Substitutions in a minibinder against a DUF4251 domain-containing protein

Target, a DUF4251 domain-containing protein from Bacteroidota: MKKMLFIALASAMLISCSQNKEKGKVVTFEEYHALNQKEENNGKRFAIVGYPFVDGDITVKSTLSNDSQLPHIAFYDEPGGKGKMIASLPMGNGKGKNEFDAPGTFTMDQVVFYDNEGKPLKYTDKMEVSFTMDLQVDRSKTTMNDKSVYYGGPSETRIDKAN

Starting minibinder, 86 residues: MKAEVEVNGVKAEVTREREDFVIAKAKVKLEDGEEVNVRITIWNIDGEYYRAEIPQVNAHFSESEGPDAKFFFVKGGRVFVVRVRV

In silico complex, binder last:
């Protein structure tokens, strides 16, 4: 019963990754950085509130899986890359919903962030940014005290304008 | 925070340095000869624990205590070892 419901929900979420994404539960900096340590958070959606800033090379590619090819955008509690860095979240470079568009050479004033409705935002707009916590467990390794090794992180980013 | 960062024995270039985090980059040669540019973010969570992230592998694995920290990242059979001295 629960297995079948979970499969249906997971399938719906996979379909919505390219079309509709759900808002996540808003968390603080401390709560966000605790998420990776808890297996119960795998597959759940969370959100942070902050301002994007593009730090350095946004086109760095991985030789690993293709989910590692998206740029990651840092989010800060102040605009302009100031204040505390809350999170780094994957975001496609394009003009679609939940993507950012930047020219080849740019200042932050030239970057457009598209929210979940396709409306343009600037880096000075406060954003509520939702994501899925996608944790992977390497059961072939055990840390001290028999903890499993976990890796993975945010995926399926959604942008909403915040106050 | 002042930090020295290495990835798989390669010294990383610190590109941003704040009290509570460091961002660094390194070009790492993998066992198959391919070279990969990696970006590493290291957070100082509470003065005792540090968290490292490599966005290209979309992974967080561990916290490490103290001023000489070591983190392991595994993706697709590839291992990235991050050493941080603060």

The site on the target comprised a helical face (Phe29, His33, Asn36), strand residues including His72, Tyr76 and Ser88, and loops carrying Asp55 to Gln69, Met85 and Gly152. The binder met it with strands and their connecting loops. All structures were computed, and each outcome describes how binding was predicted to change, with nothing measured. Every design was compared with its parent, the best design up to that point.

The first design, R51P+H60D, was a far poorer predicted binder than the starting sequence. In the parent, Arg51 lay against and hydrogen-bonded to target His33, and His60 paired its backbone with target Gly152. The variant could not be placed reliably. Proline lacks a backbone NH and may have disrupted its strand, although an effect of Asp60 could not be excluded.

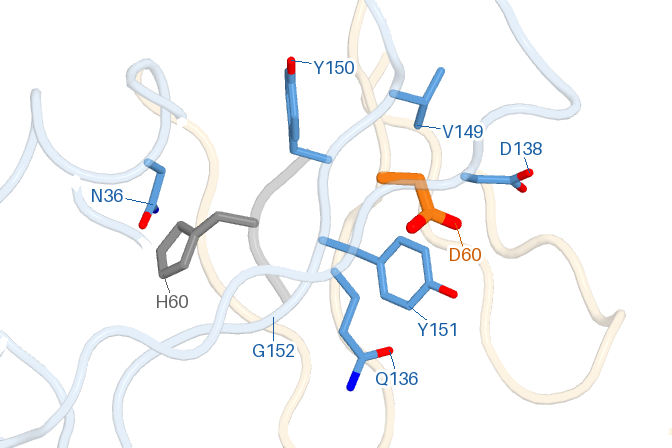
H60D laid onto the parent's pose near target Asn36, Tyr150 and Gly152, with the old side chain gray, the new one orange and target residues blue. Dashes in these pictures mark polar contacts in a single prediction; a bond that most other predictions lack is treated as absent in the text.

For I23V+W43M, predicted binding was much weaker, and no dependable pose emerged. Both original residues had rested on target Met85, and binder Trp43 also reached target Phe29 and His33. Shrinking both side chains probably left this largely nonpolar patch poorly covered.

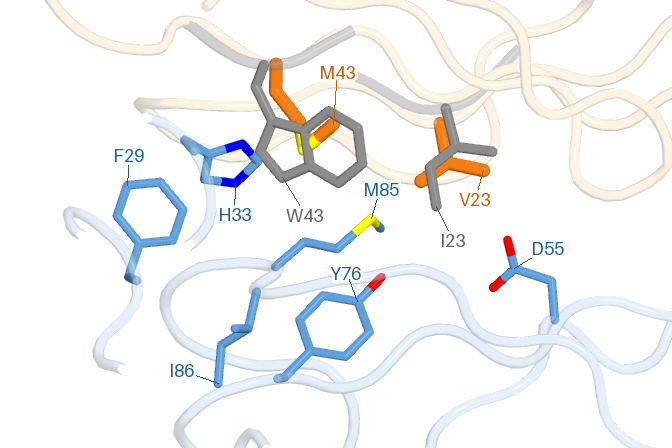
W43M and I23V, with target Phe29, His33 and Met85.

I23E+Q56I had a strongly negative predicted effect. The parent's Ile23 touched target Met85, and its Gln56 touched target Val60 and Ser62. The variant's placement was too uncertain to assign new contacts, but a carboxylate beside the nonpolar methionine was a plausible liability.

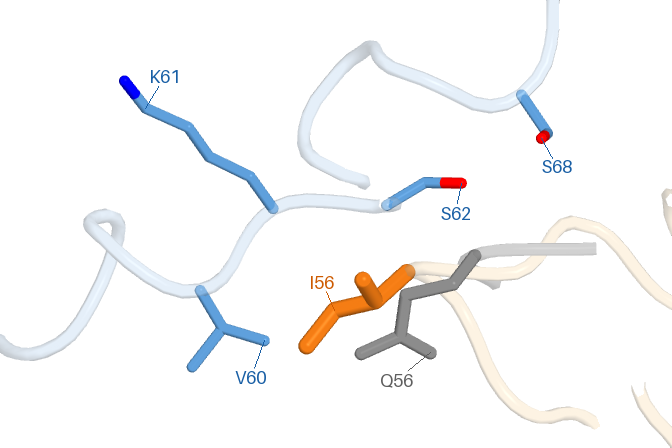
Q56I, with target Val60, Lys61 and Ser62.

V74I+G76R gave a better predicted binder and became the parent. Binder Gly76 had made no lasting contact, whereas Arg76 reached from its loop to form a salt bridge with target Asp67. Binder position 74 only grazed the target as either valine or isoleucine. The new charge pair was the likelier source of the gain, though neither substitution was tried alone.

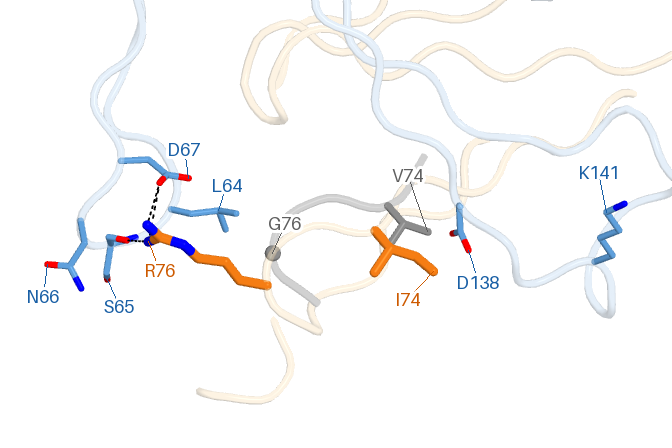
V74I and G76R, with target Asp67, Asp138 and Lys141.

P55A+F80L was expected to be a weaker binder than this new parent. Ala55 kept the proline's contact with target His72, and Leu80 sat more closely against target Leu64 than Phe80 had. However, the pose shifted, breaking hydrogen bonds from binder Glu34 to target Ser65 and from binder Trp43 to the backbone of target Met85. These distant losses may have outweighed the local gain.

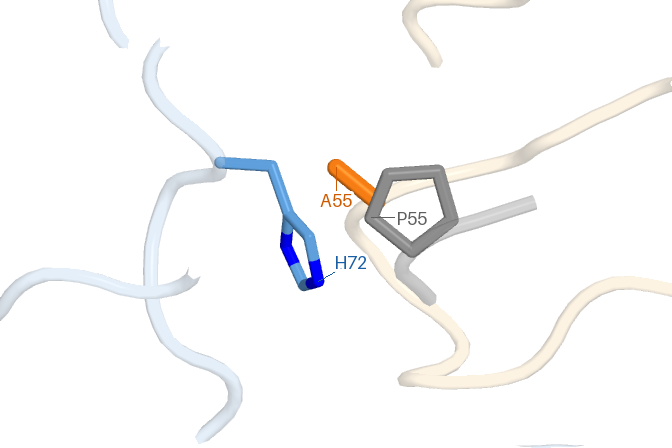
P55A, with target His72.

Predicted binding was weaker with I45Q+F72L. Binder Ile45 had leaned on target His33, and Phe72 on target Thr143 and Met144; neither replacement held a steady contact. Binder Phe21 also came away from target Tyr76. Reduced packing was a reasonable explanation, but it could not be assigned to one position.

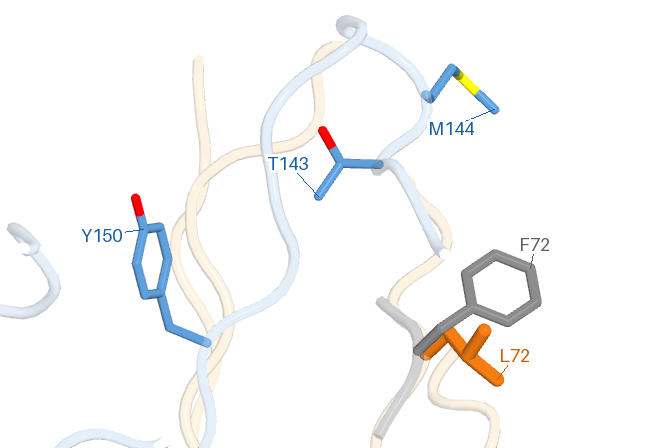
F72L, with target Thr143, Met144 and Tyr150.

Q56G+K75Y produced a poorer predicted binder. Tyr75 retained the lysine's contact with target Leu64 and added a hydrogen bond to the backbone of target Ser65, while Gly56 gave up the glutamine's contact with target Thr63. The binder moved, and its Glu34 stopped bonding to Ser65. A flexible glycine may have loosened the binder loop, or the tyrosine may have displaced the glutamate.

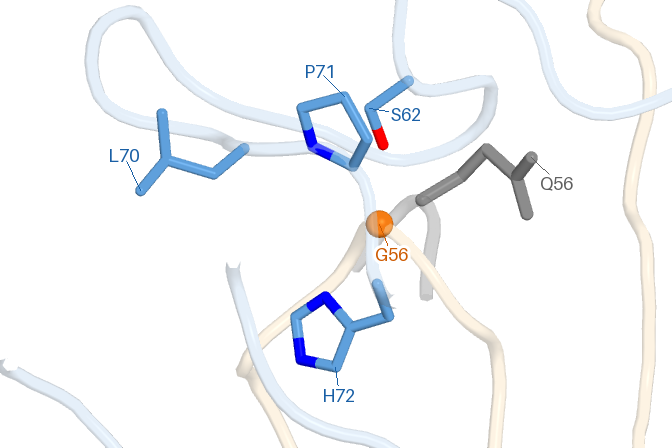
Q56G, with the old binder laid onto the new pose, near target Ser62 and His72.

The predicted effect of P55F+F72L was negative. Despite its size, Phe55 only brushed target His72, against which proline had fitted closely, and Leu72 kept little of the phenylalanine's contact around target Thr143. Binder Glu34 again lost its bonds to target Ser65. The compact proline ring may have suited this loop better than an aromatic group.

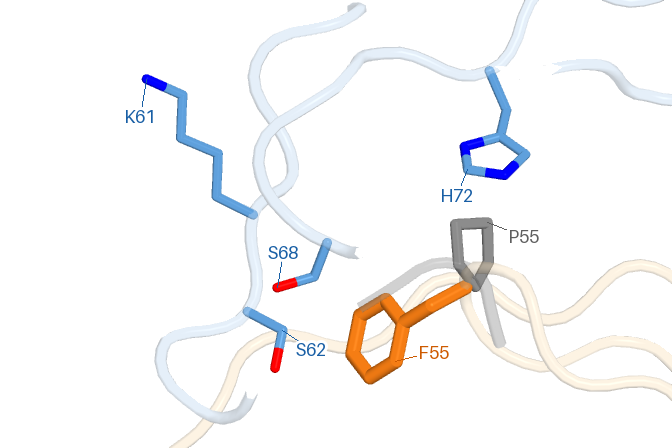
P55F, with target Lys61, Ser62 and His72.

With R39S+T41I, predicted binding was much stronger, and both substitutions were carried forward. Binder Arg39 had hydrogen-bonded to the backbone of target His72; Ser39 bonded to that of target Asp57 instead. Ile41 kept the threonine's contact with target Met85 and added target Ile58. Nearby, binder Thr15 and Arg16 engaged Asp57 and binder Ile23 reached Ile58, although Arg16 released target Tyr76 and Gly81. Together, a shorter polar side chain and a more hydrophobic neighbour appeared to let this target loop settle against the binder's sheet.

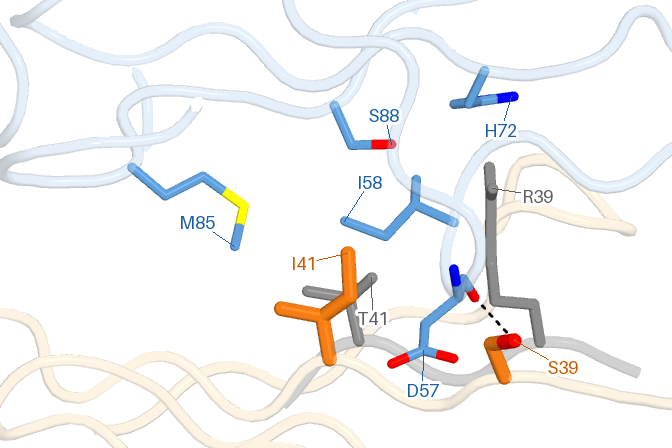
R39S and T41I, with target Asp57, Ile58, His72 and Met85.

K25A+R76Y was expected to be a far weaker binder. It removed the salt bridges from binder Lys25 to target Asp57 and from binder Arg76 to target Asp67. Ala25 touched target Ile58 and Tyr76 skimmed target Gln69, but neither could complement an acidic residue. The hydrogen bond from binder Thr15 to Asp57 also disappeared. The result suggested that one or both charge pairs mattered.

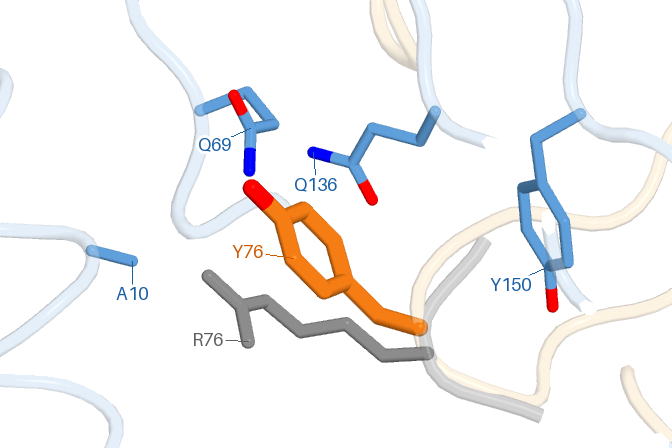
R76Y, with the old binder laid onto the new pose, alongside target Gln69, Gln136 and Tyr150.

R51Q+F72Q had a positive predicted effect, and this design became the parent. Gln51 preserved the arginine's packing and hydrogen bonding with target His33 and added bonds to the His33 backbone and target Asn36. An amide both donates and accepts hydrogen bonds, which probably suited this polar part of the helix. Gln72 lost the contacts that Phe72 had been making with target Lys141 and Val149, so the aromatic ring seemed dispensable here.

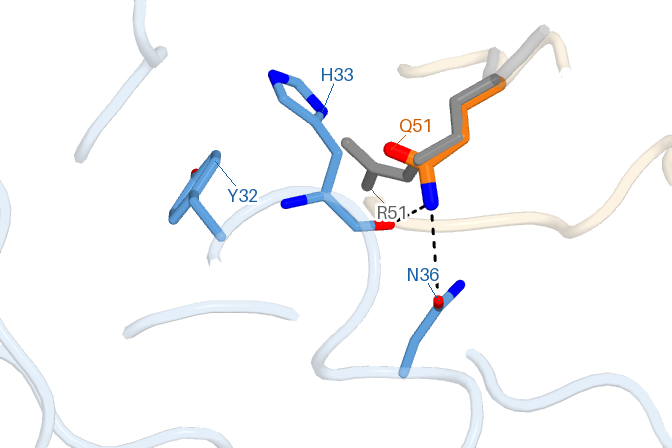
R51Q, with target Tyr32, His33 and Asn36.

W43V+V57H was a much poorer predicted binder, with no trustworthy placement on the target. The parent's Trp43 spanned target Phe29, His33, Met85, Ile86 and Ala87, whereas its Val57 lay at the fringe of target Leu64 and Gln69. Valine cannot cover the area of an indole ring, making W43V the more probable cause, consistent with the earlier design containing W43M.

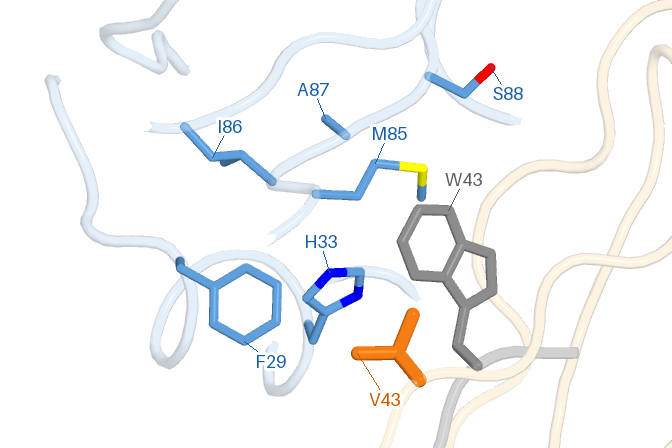
W43V, with target Phe29, His33, Met85, Ile86 and Ala87.

P55Q+R78Y made predicted binding far weaker. Binder Pro55 had nestled against target Ile58 and His72, but Gln55 offered only a hydrogen bond to the His72 backbone. Binder Arg78 had lain along target Leu64 and bonded to target Ser65, and Tyr78 did neither. The pose shifted and binder Thr15, Arg16 and Ile23 lost their interactions with target Asp57, which likely compounded the direct losses.

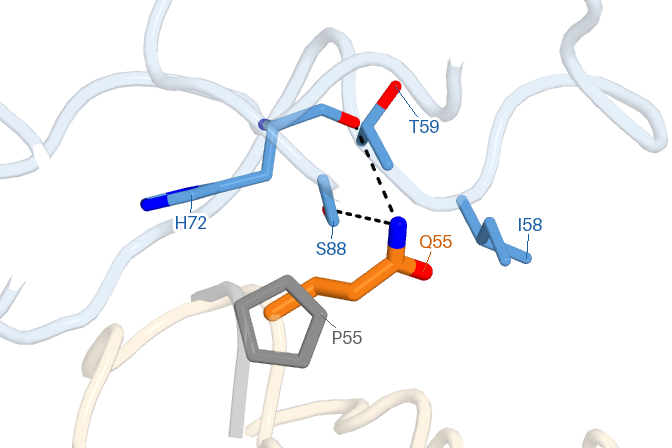
P55Q, with target Ile58, His72 and Ser88.

For P55R+S64Y, the predicted effect was large and negative. Arg55 stayed against target His72 and bonded to target Ser88, but lacked the proline's contact with target Ile58 and its backbone bond to His72. Binder Tyr64, replacing an unengaged serine, scarcely reached target Lys147. Binder Gln56 and Asn58 lost target Ser62 and Gln69, respectively, suggesting that proline had helped hold their loop in shape.

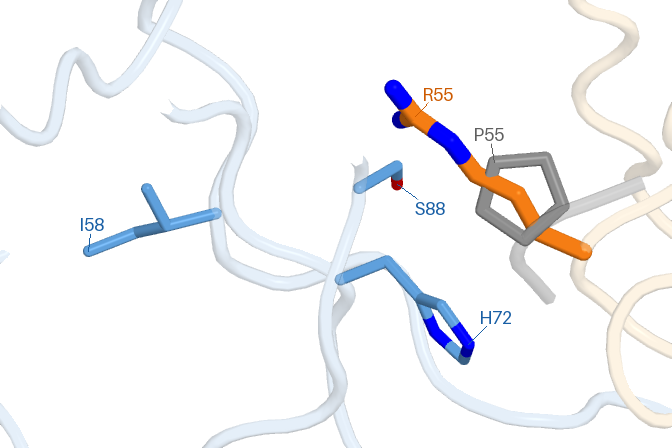
P55R, with target Ile58, His72 and Ser88.

Y49F+R83K left predicted binding essentially unchanged, and the parent was retained. Neither binder position engaged the target consistently before or after these conservative substitutions. Contact between binder Ile45 and target Phe29 was lost without evident cost.

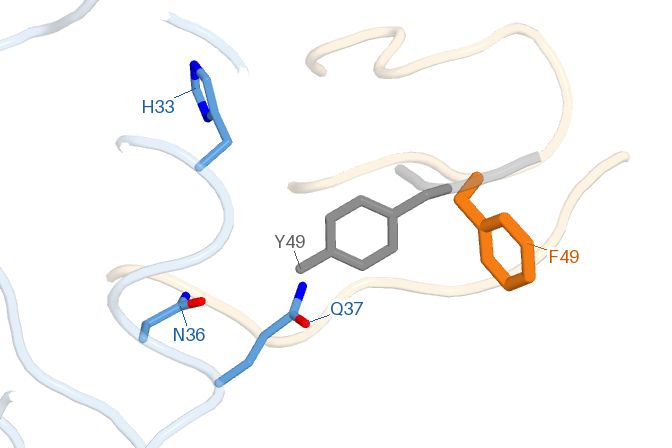
Y49F, with target His33, Asn36 and Gln37.

R16Y+R83Y yielded a far poorer predicted binder. Binder Arg16 had formed salt bridges with target Asp55 and Asp57; the variant adopted a different pose, with Tyr16 against target Phe29. Since binder position 83 remained out of contact, loss of the charge at position 16 was the more plausible explanation.

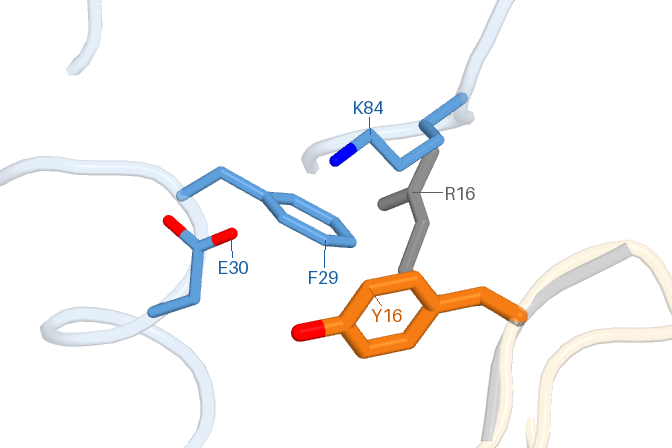
R16Y, with the old binder laid onto the new pose, near target Phe29, Glu30 and Lys84.

F21I+I45K was expected to be a much weaker binder. Ile21 still touched target Met85 but no longer reached target Tyr76 as the phenylalanine had. Lys45 made only glancing contact with target Glu30 and His33, where isoleucine had rested on Phe29 and His33. Binder Trp43 also lost target Ala87. The pair probably thinned the hydrophobic cluster around that tryptophan.

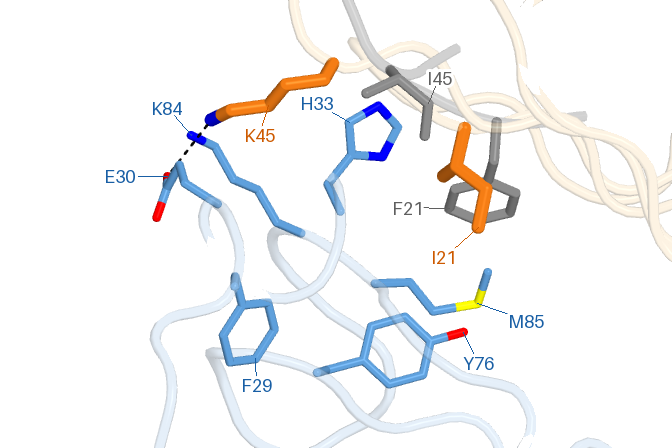
I45K and F21I, with target Phe29, His33, Tyr76 and Met85.

The best design overall carried V74I+G76R, R39S+T41I and R51Q+F72Q. It was a far better predicted binder than the starting design, and its interface was modelled with confidence.

Final sequence: MKAEVEVNGVKAEVTREREDFVIAKAKVKLEDGEEVNVSIIIWNIDGEYYQAEIPQVNAHFSESEGPDAKFQFIKRGRVFVVRVRV

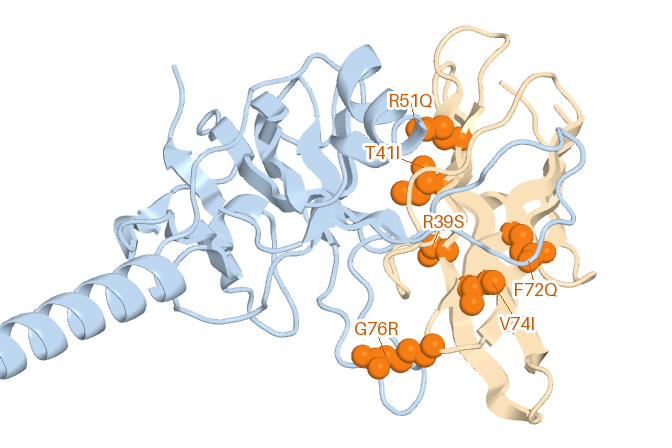
The whole final complex, with the target pale blue, the binder pale orange and side chains that differ from the start as orange spheres.

Because substitutions always came in pairs, the preferences of single positions remained inferences. The predictions favored a hydrophobic centre on the binder: a broad aromatic residue, Trp43, bridging target Phe29, His33 and Met85 to Ala87; Phe21 against target Tyr76 and Met85; Ile45 at the target helix; and Ile23 and Ile41 on target Ile58. Around it they favored positive charges facing the target's acidic loop residues, with binder Arg16 and Lys25 at the Asp55 and Asp57 patch and binder Lys75 and Arg76 at Asp67.

The favored polar contacts were a small Ser39 at the backbone of target Asp57, the amide of Gln51 at target His33 and Asn36, and binder Glu34 and Arg78 at target Ser65. Proline was preferred at binder position 55, against target Ile58 and His72, as every design that replaced it was a poorer predicted binder. Binder positions 49 and 83 tolerated conservative changes, and position 72 did not require an aromatic ring. The predictions argued against shrinking or charging the hydrophobic centre, removing the basic residues that faced aspartates, and introducing proline into the strand at binder position 51.